# An antibody against a GspE N-terminal domain

A tyrosine near the start of the target chain marks one edge of this site, beside a hydrophobic patch bordered by acidic residues. The target is a type II secretion system protein GspE N-terminal domain-containing protein from unclassified Candidatus Melainabacteria, and the binder is an antibody Fv. Every structure and every effect on binding here comes from computation, with none measured.

Target sequence: MTTKKYLLGEILISLGVLTEVQLNLALKKQEEMDAQGKEHKPIGQILLEHGFISPNDLIEAIKIQTKQKEPI

Starting antibody: VH: QVQLQQSGAELAKPGASVNLSCKASGYTFTNHKTHWVKQRPGQGLEWIGYIHPKFDYASYNQQFKDKATLTADKSSSTAYMQLSRLTYEDSSVYYCARLMGLNEEPSEENNVWGTGTTVTVSS VL: DVLMTQIPLSLPVSLGDQASISCRSSQNLLDPQGNNRLEWYLQKPGQSPKLLIYKGSNRASGVPDRFSGSGSGTDFTLKISRVEAEDLGVYYCFQKDLSSSTFGSGTKLEIK

Folding the sequences together gives this model.
Amino acid sequence: MTTKKYLLGEILISLGVLTEVQLNLALKKQEEMDAQGKEHKPIGQILLEHGFISPNDLIEAIKIQTKQKEPI
Amino acid sequence: QVQLQQSGAELAKPGASVNLSCKASGYTFTNHKTHWVKQRPGQGLEWIGYIHPKFDYASYNQQFKDKATLTADKSSSTAYMQLSRLTYEDSSVYYCARLMGLNEEPSEENNVWGTGTTVTVSS
Amino acid sequence: DVLMTQIPLSLPVSLGDQASISCRSSQNLLDPQGNNRLEWYLQKPGQSPKLLIYKGSNRASGVPDRFSGSGSGTDFTLKISRVEAEDLGVYYCFQKDLSSSTFGSGTKLEIK
């Protein structure tokens, strides 16, 4: 059996602090920056910089995500 | 209709453990936090923590971190709380609840409390 | 952990009086959308808590308009403009975020 790993944006939406529209805007911005050859920004940083989430929301979502990356 | 069915009263001795259950119906259990709340007779509400079944993630009030263990069984839509090393101070009513999410509006579906489980710790 | 300080602990009133209950948070409860992550609950004797106010100031469905919530950030107030017998019980403020939640200590609204 495989354990599903959730992406940071999925966690934030499921916890009720982010909408799909906001996530899609941030993902589009990330893609544009990467295409321009700029330094890659993690999606969480873009979400925070755009004011879509609070620092505490980001920290908690990262804690949840990190737990998934270290199964038994 | 959203309902939370809590297990029956528990009588236990000091030093023992008890397991309380909270069976959810009428909604997708895995998509929502289940909160646990303590209320001693004649006292206020104390938030214990939540379990989010989708992520298998529990978060606790610091005061309960060494007292309570929150788990969930997704196949039975049931949340569990184990209380360990019981003392007389643990004698209380314990509620489970589905509370409104941060970006929701209140409805009959997202503000539902169980009727409580009484735990009595006695010699 | 967020500390919620609720005042007073007991509030004796006569029916028809105005009642005012204060709640202070150790942390700013305003979220990025401009909503306060603060709720008010009423627990009547022998019952589970019932939501009255959410996001600091919005009345939940079916809550009479004599209940009003105000304040922002760290300081919040619940007012009852004309207390009725059905309003008696214990009032709690409640903060919540992704990591944790906290009830205030409660305010018992009771008849003089």

Numbering runs sequentially along each chain. Antibody residues are marked heavy or light, and all others belong to the target. Each candidate is built on the reference, the best design so far, and compared with it.

## Heavy CDR-H2 and the surface around Y6

Problem: What follows from F to W at heavy position 55, Y to Q at heavy 57 and S to K at light 99?

Solution: The candidate underperforms in silico. Heavy F55 lies against Y6, I11, S14, L15 and I64; tryptophan reaches Q68 and hydrogen-bonds to S14 but leaves L15. Heavy Q57 loses the tyrosine's hydrogen bond to E60, and light K99 only grazes E60 despite its opposite charge.

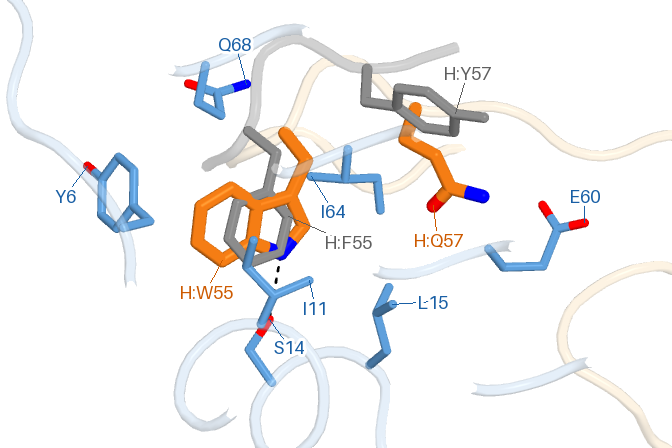
Heavy F55W and Y57Q near I11, E60 and I64, with old side chains gray, new ones orange and target residues blue. Only one of the repeated predictions is pictured each time, with dashes for its possible hydrogen bonds; the discussion ignores those that don't recur across predictions.

Problem: How does K to W at heavy position 54 fare alone?

Solution: It underperforms badly in silico, with no reliable bound structure. The lysine rests against Y6 and hydrogen-bonds to S14, a combination that a rigid, bulky ring may be unable to reproduce.

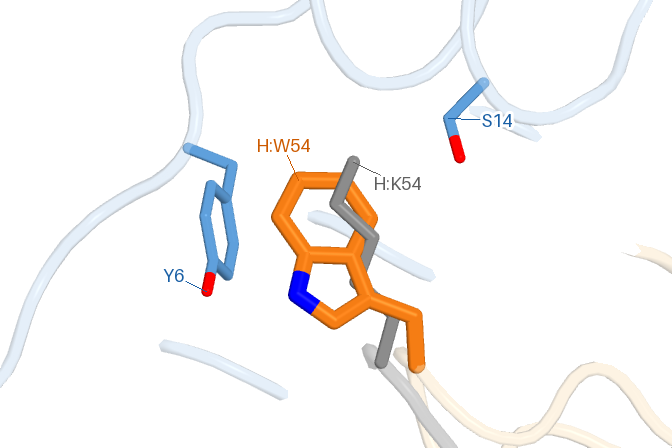
Heavy K54W beside Y6 and S14.

## The CDR3 loops and their neighbors

Problem: What about K to A at heavy position 33, K to R at light 96 and S to G at light 99?

Solution: This candidate outperforms in silico and becomes the reference. Heavy 33 gives up a faint touch on L15, light 99 eases off E60, and neither residue at light 96 holds the target. Elsewhere, heavy Y57 gains K63, heavy L102 a backbone hydrogen bond with G16, and heavy N103 contact with V17. The benefit may be indirect, through loop positioning.

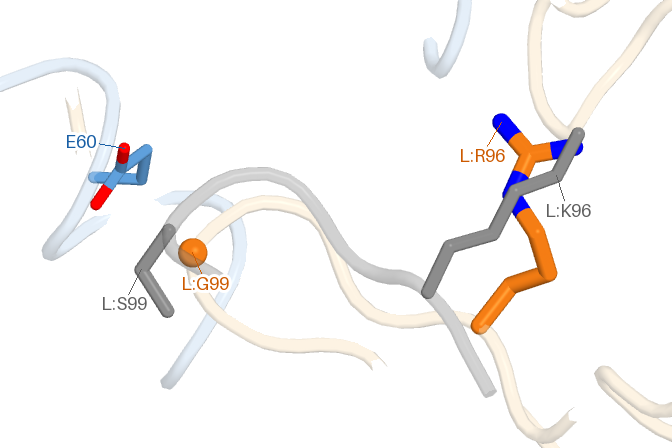
Light S99G and K96R, with E60.

Problem: Suppose we combine K to R at heavy position 54, G to D at heavy 101 and L to Y at light 98?

Solution: The combination underperforms in silico. Heavy R54 keeps the lysine's contacts and heavy D101 settles against G16. Light L98 spans L15, V17, D57 and E60, whereas tyrosine retains only L15. The heavy CDR-H3 loop also leaves V17, so poorer hydrophobic coverage is a plausible cause.

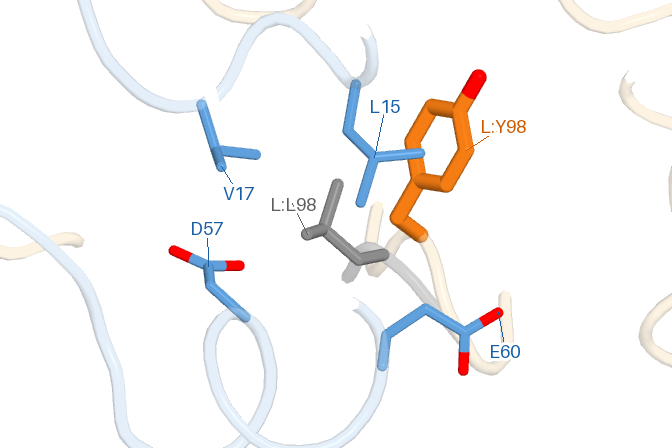
Light L98Y with L15, V17, D57 and E60.

Problem: What comes of F to Q at heavy position 55, G to D at heavy 101 and N to T at heavy 103?

Solution: The candidate heavily underperforms in silico, and its placement is uncertain. A polar amide probably suits the patch around I11 and I64 poorly, but the substitutions near G16, where heavy N103 bonds backbone to backbone, could also contribute.

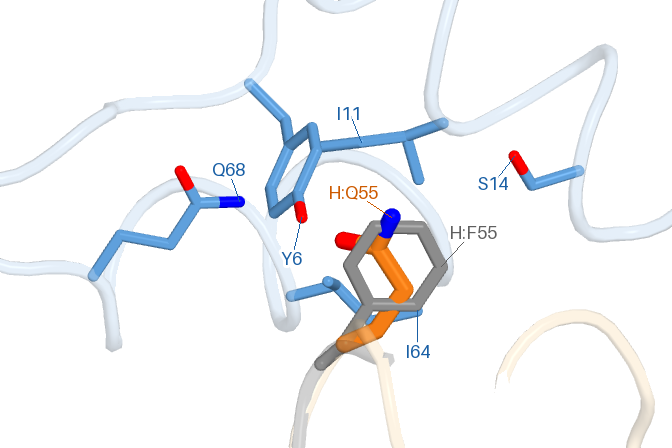
Heavy F55Q, laid onto the earlier design's pose, with Y6, I11 and I64.

## Loop edges near G16 and D57

Problem: Does G to E at light position 34 matter?

Solution: The candidate ties with the reference in silico and is not kept. Neither residue makes lasting contact with the target, which probably explains the tolerance.

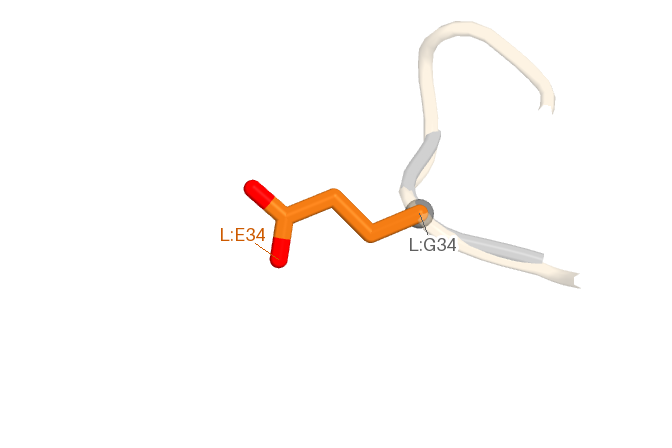
Light G34E, with no target residue close enough to draw.

Problem: And G to N at heavy position 101?

Solution: Asparagine outperforms glycine in silico, giving a new reference. Glycine only brushes L15 and G16, while asparagine lies against G16 and hydrogen-bonds to the S14 backbone. Heavy L102 loses its contacts and heavy N103 leaves V17, but the latter adds a bond to the G16 backbone. Filling the space beside G16 seems useful, although both candidates with aspartate here, among other substitutions, fared worse.

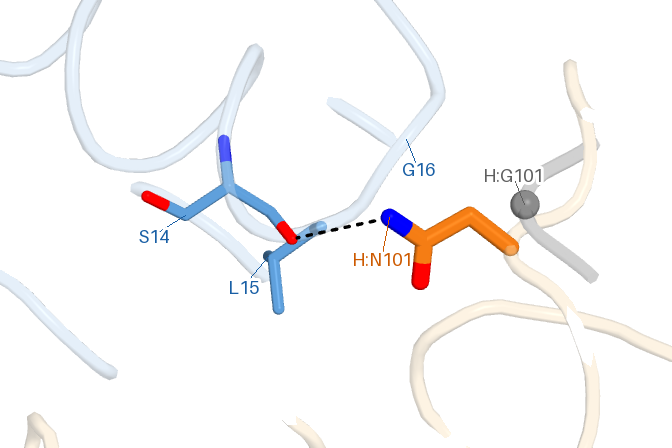
Heavy G101N beside S14, L15 and G16.

Problem: What does R to N at light position 37 do?

Solution: It underperforms in silico. Arginine forms a salt bridge with D57, while the shorter, neutral asparagine has no stable partner on the target. As a lone substitution, this is good evidence that the charge pair helps predicted binding.

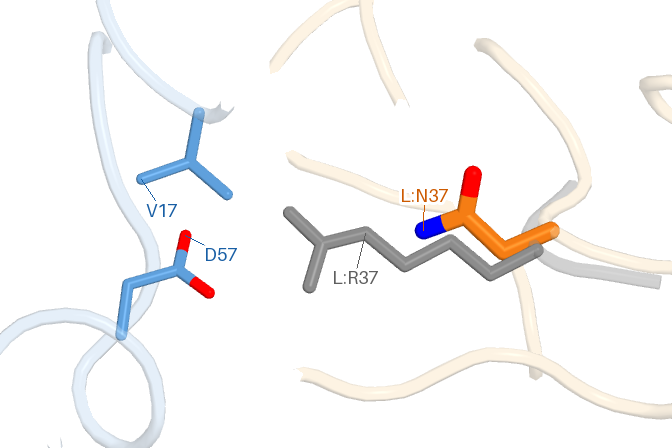
Light R37N with V17 and D57.

## Across the hydrophobic patch

Problem: How do Y to R at heavy position 50, K to Y at heavy 54 and F to I at heavy 55 work together?

Solution: They underperform by a wide margin in silico. Heavy R50 loses the tyrosine's hydrogen bond to E60 and makes no salt bridge in return. Heavy Y54 bonds to Y6 through backbone but drops S14, and heavy I55 misses I11. Any of these losses could matter.

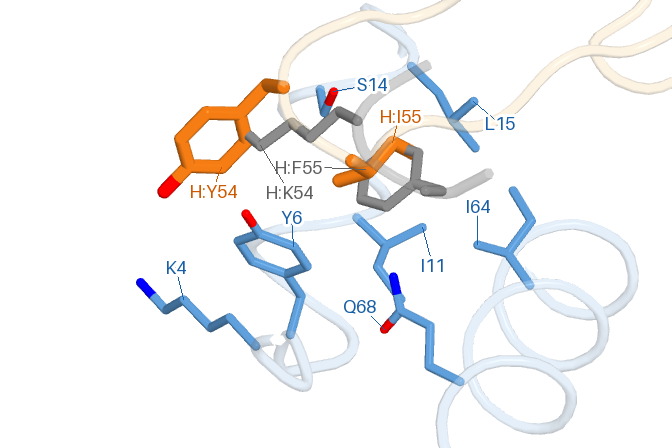
Heavy F55I and K54Y near Y6, I11, S14 and I64.

Problem: What about F to L at heavy position 55, D to T at light 97 and L to I at light 98?

Solution: In silico the result is level, so the reference stays. Heavy L55 trades I64 for L15, and light I98 keeps the leucine's partners, suggesting that some hydrophobic swaps fit. Light T97 removes a negative charge near D57, with no net gain for the set.

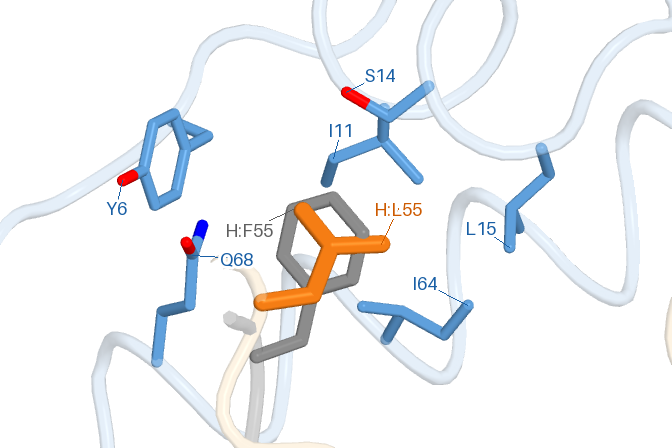
Heavy F55L among Y6, I11, L15 and I64.

Problem: Where do K to V at heavy position 54, L to M at heavy 102 and L to H at light 98 lead?

Solution: The candidate greatly underperforms in silico. Heavy V54 still meets Y6, but its side chain cannot hydrogen-bond to S14. The more polar light H98 loses L15 and D57, and heavy 102 remains marginal. Both ends of the patch appear less well matched.

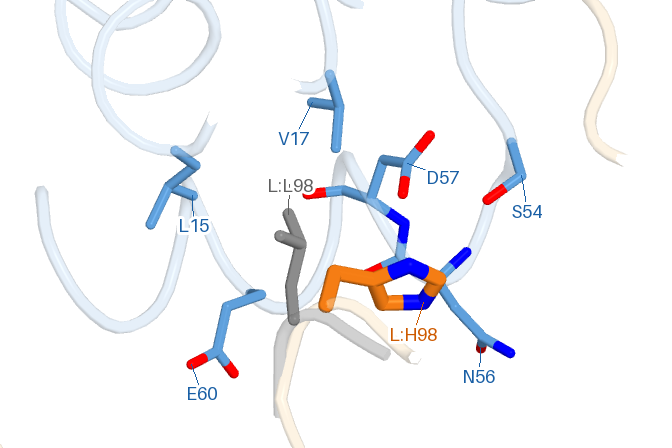
Light L98H with L15, V17, D57 and E60.

## The rim of the site

Problem: What happens with Y to F at heavy position 57, N to Q at heavy 101 and P to E at light 32?

Solution: The candidate matches the reference in silico and is set aside. Heavy F57 lacks the hydroxyl that bonds to E60 but lies along K63, I64 and K67, while heavy S59 picks up E60. Heavy Q101 keeps G16 without the S14 bond, and light 32 shifts from F52 and I53 toward G51. Neither lost bond appears essential.

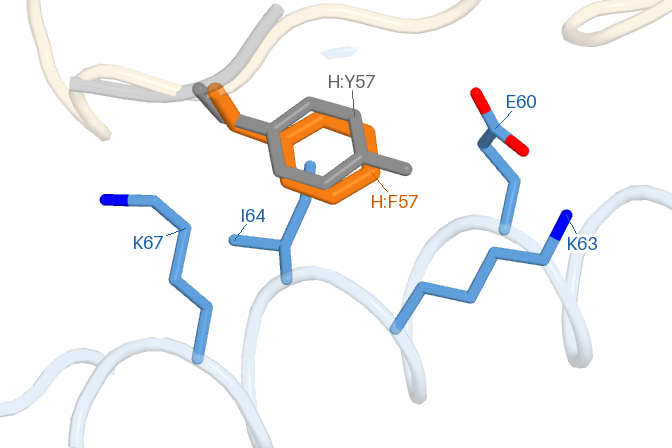
Heavy Y57F with E60, K63, I64 and K67.

Problem: Now consider K to Q at heavy position 54, P to W at light 32 and L to Y at light 98: what results?

Solution: The set underperforms severely in silico. Heavy Q54 preserves the Y6 and S14 contacts, though not the charge. Light W32 trades F52 for G51 and P55, and light Y98 bonds to the L15 backbone but leaves D57. Heavy N101 and N103 lose bonds to S14 and G16 while other bonds form, so the contacts do not explain so large a drop.

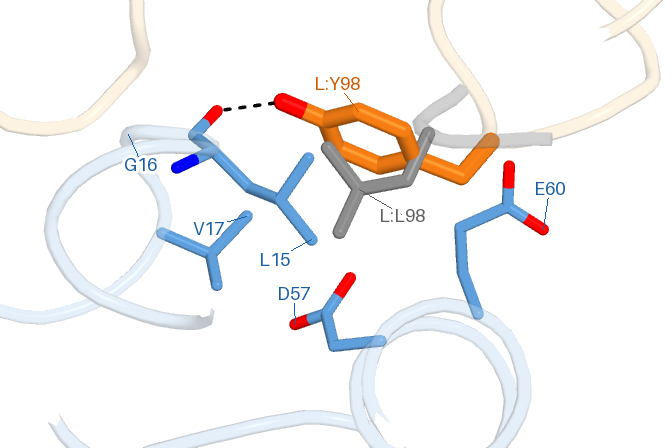
Light L98Y near L15, V17, D57 and E60.

Problem: What of A to K at heavy position 33, N to W at heavy 101 and N to R at heavy 103?

Solution: This candidate outperforms in silico and takes over as reference. The restored heavy K33 skims L15. Heavy W101 lies on G16 without the S14 bond, and heavy R103 keeps the backbone-to-backbone bond with G16 while extending to T19. Broader coverage may outweigh the lost side-chain hydrogen bonds, though no substitution can be credited alone.

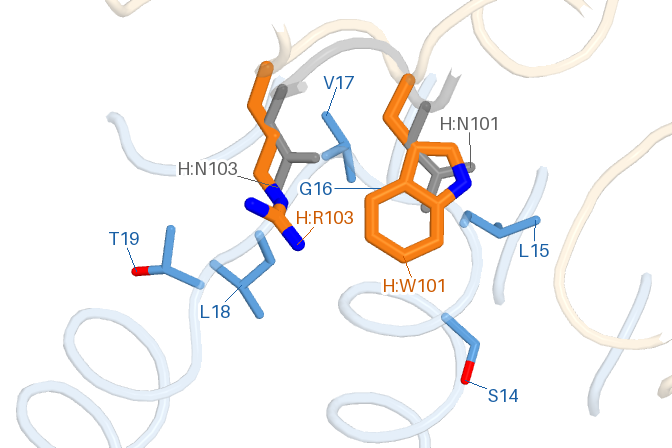
Heavy N103R and N101W near S14, G16 and T19.

## Both chains together

Problem: How does the design respond to K to I at heavy position 54, Y to M at heavy 57 and R to H at light 37?

Solution: It sharply underperforms in silico, yielding no trustworthy complex. The substitutions remove the amine beside S14, the ring along K63, I64 and K67, and the arginine paired with D57, probably weakening several anchors at once.

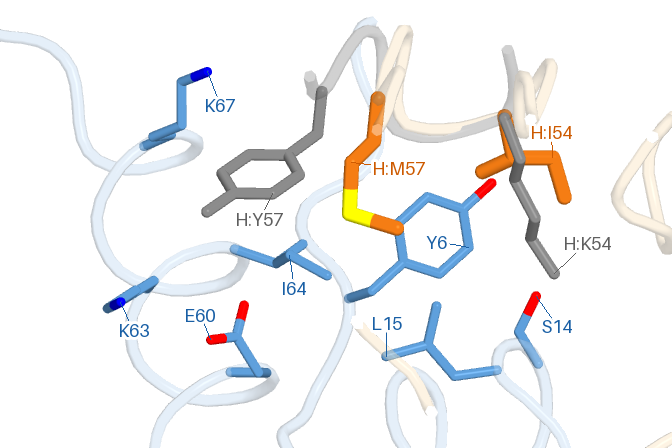
Heavy Y57M and K54I with Y6, S14, K63, I64 and K67.

Problem: What follows from F to P at heavy position 55, P to Q at light 32 and D to L at light 97?

Solution: In silico it underperforms drastically, and the binding mode is unresolved. Proline removes the ring from the hydrophobic patch and may distort a backbone that bonds to Q68. The light-chain substitutions also remove the proline against I53 and the aspartate bonded to N56.

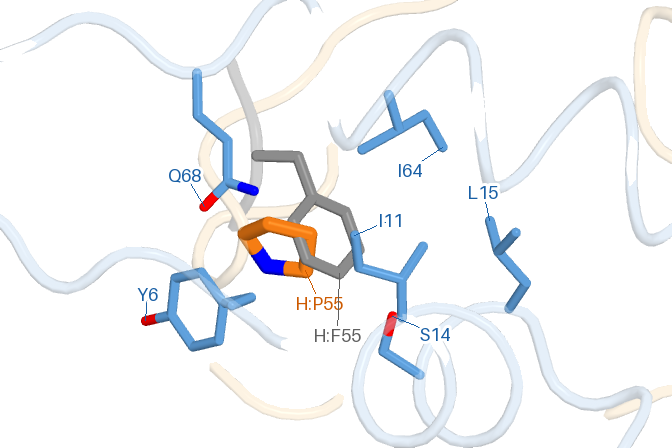
Heavy F55P with Y6, I11, I64 and Q68.

## What the target favors

The best design carries heavy W101 and R103 with light R96 and G99. It far outperforms the starting antibody in silico, with a confidently predicted interface.

Final antibody: VH: QVQLQQSGAELAKPGASVNLSCKASGYTFTNHKTHWVKQRPGQGLEWIGYIHPKFDYASYNQQFKDKATLTADKSSSTAYMQLSRLTYEDSSVYYCARLMWLREEPSEENNVWGTGTTVTVSS VL: DVLMTQIPLSLPVSLGDQASISCRSSQNLLDPQGNNRLEWYLQKPGQSPKLLIYKGSNRASGVPDRFSGSGSGTDFTLKISRVEAEDLGVYYCFQRDLGSSTFGSGTKLEIK

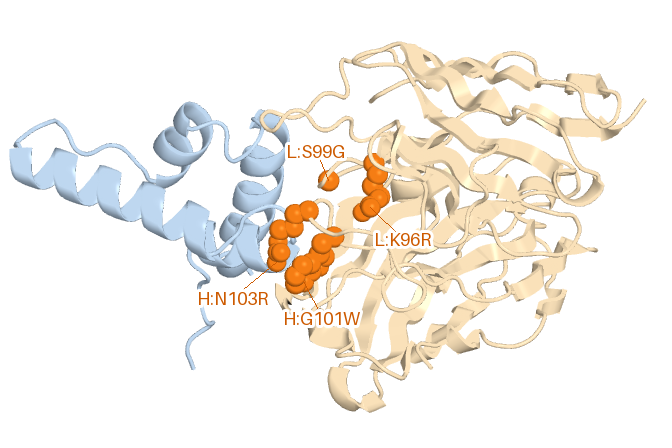
The final complex, target pale blue and binder pale orange, with side chains that differ from the start as orange spheres.

The predictions favor hydrophobic coverage of the center: phenylalanine or perhaps leucine at heavy 55 against Y6 and I11, leucine or isoleucine at light 98 over L15 and V17, and an aromatic ring at heavy 57 along I64. Around these, they favor lysine at heavy 54 beside Y6 and S14, and arginine at light 37 paired with D57. The G16 loop accepts larger residues at heavy 101 and 103, with the backbone bond preserved.

They argue against replacing heavy K54 or light R37, each of which costs predicted binding when changed alone. Less certainly, since these come in combinations, they disfavor glutamine or proline at heavy 55, rings at light 98 and aspartate at heavy 101.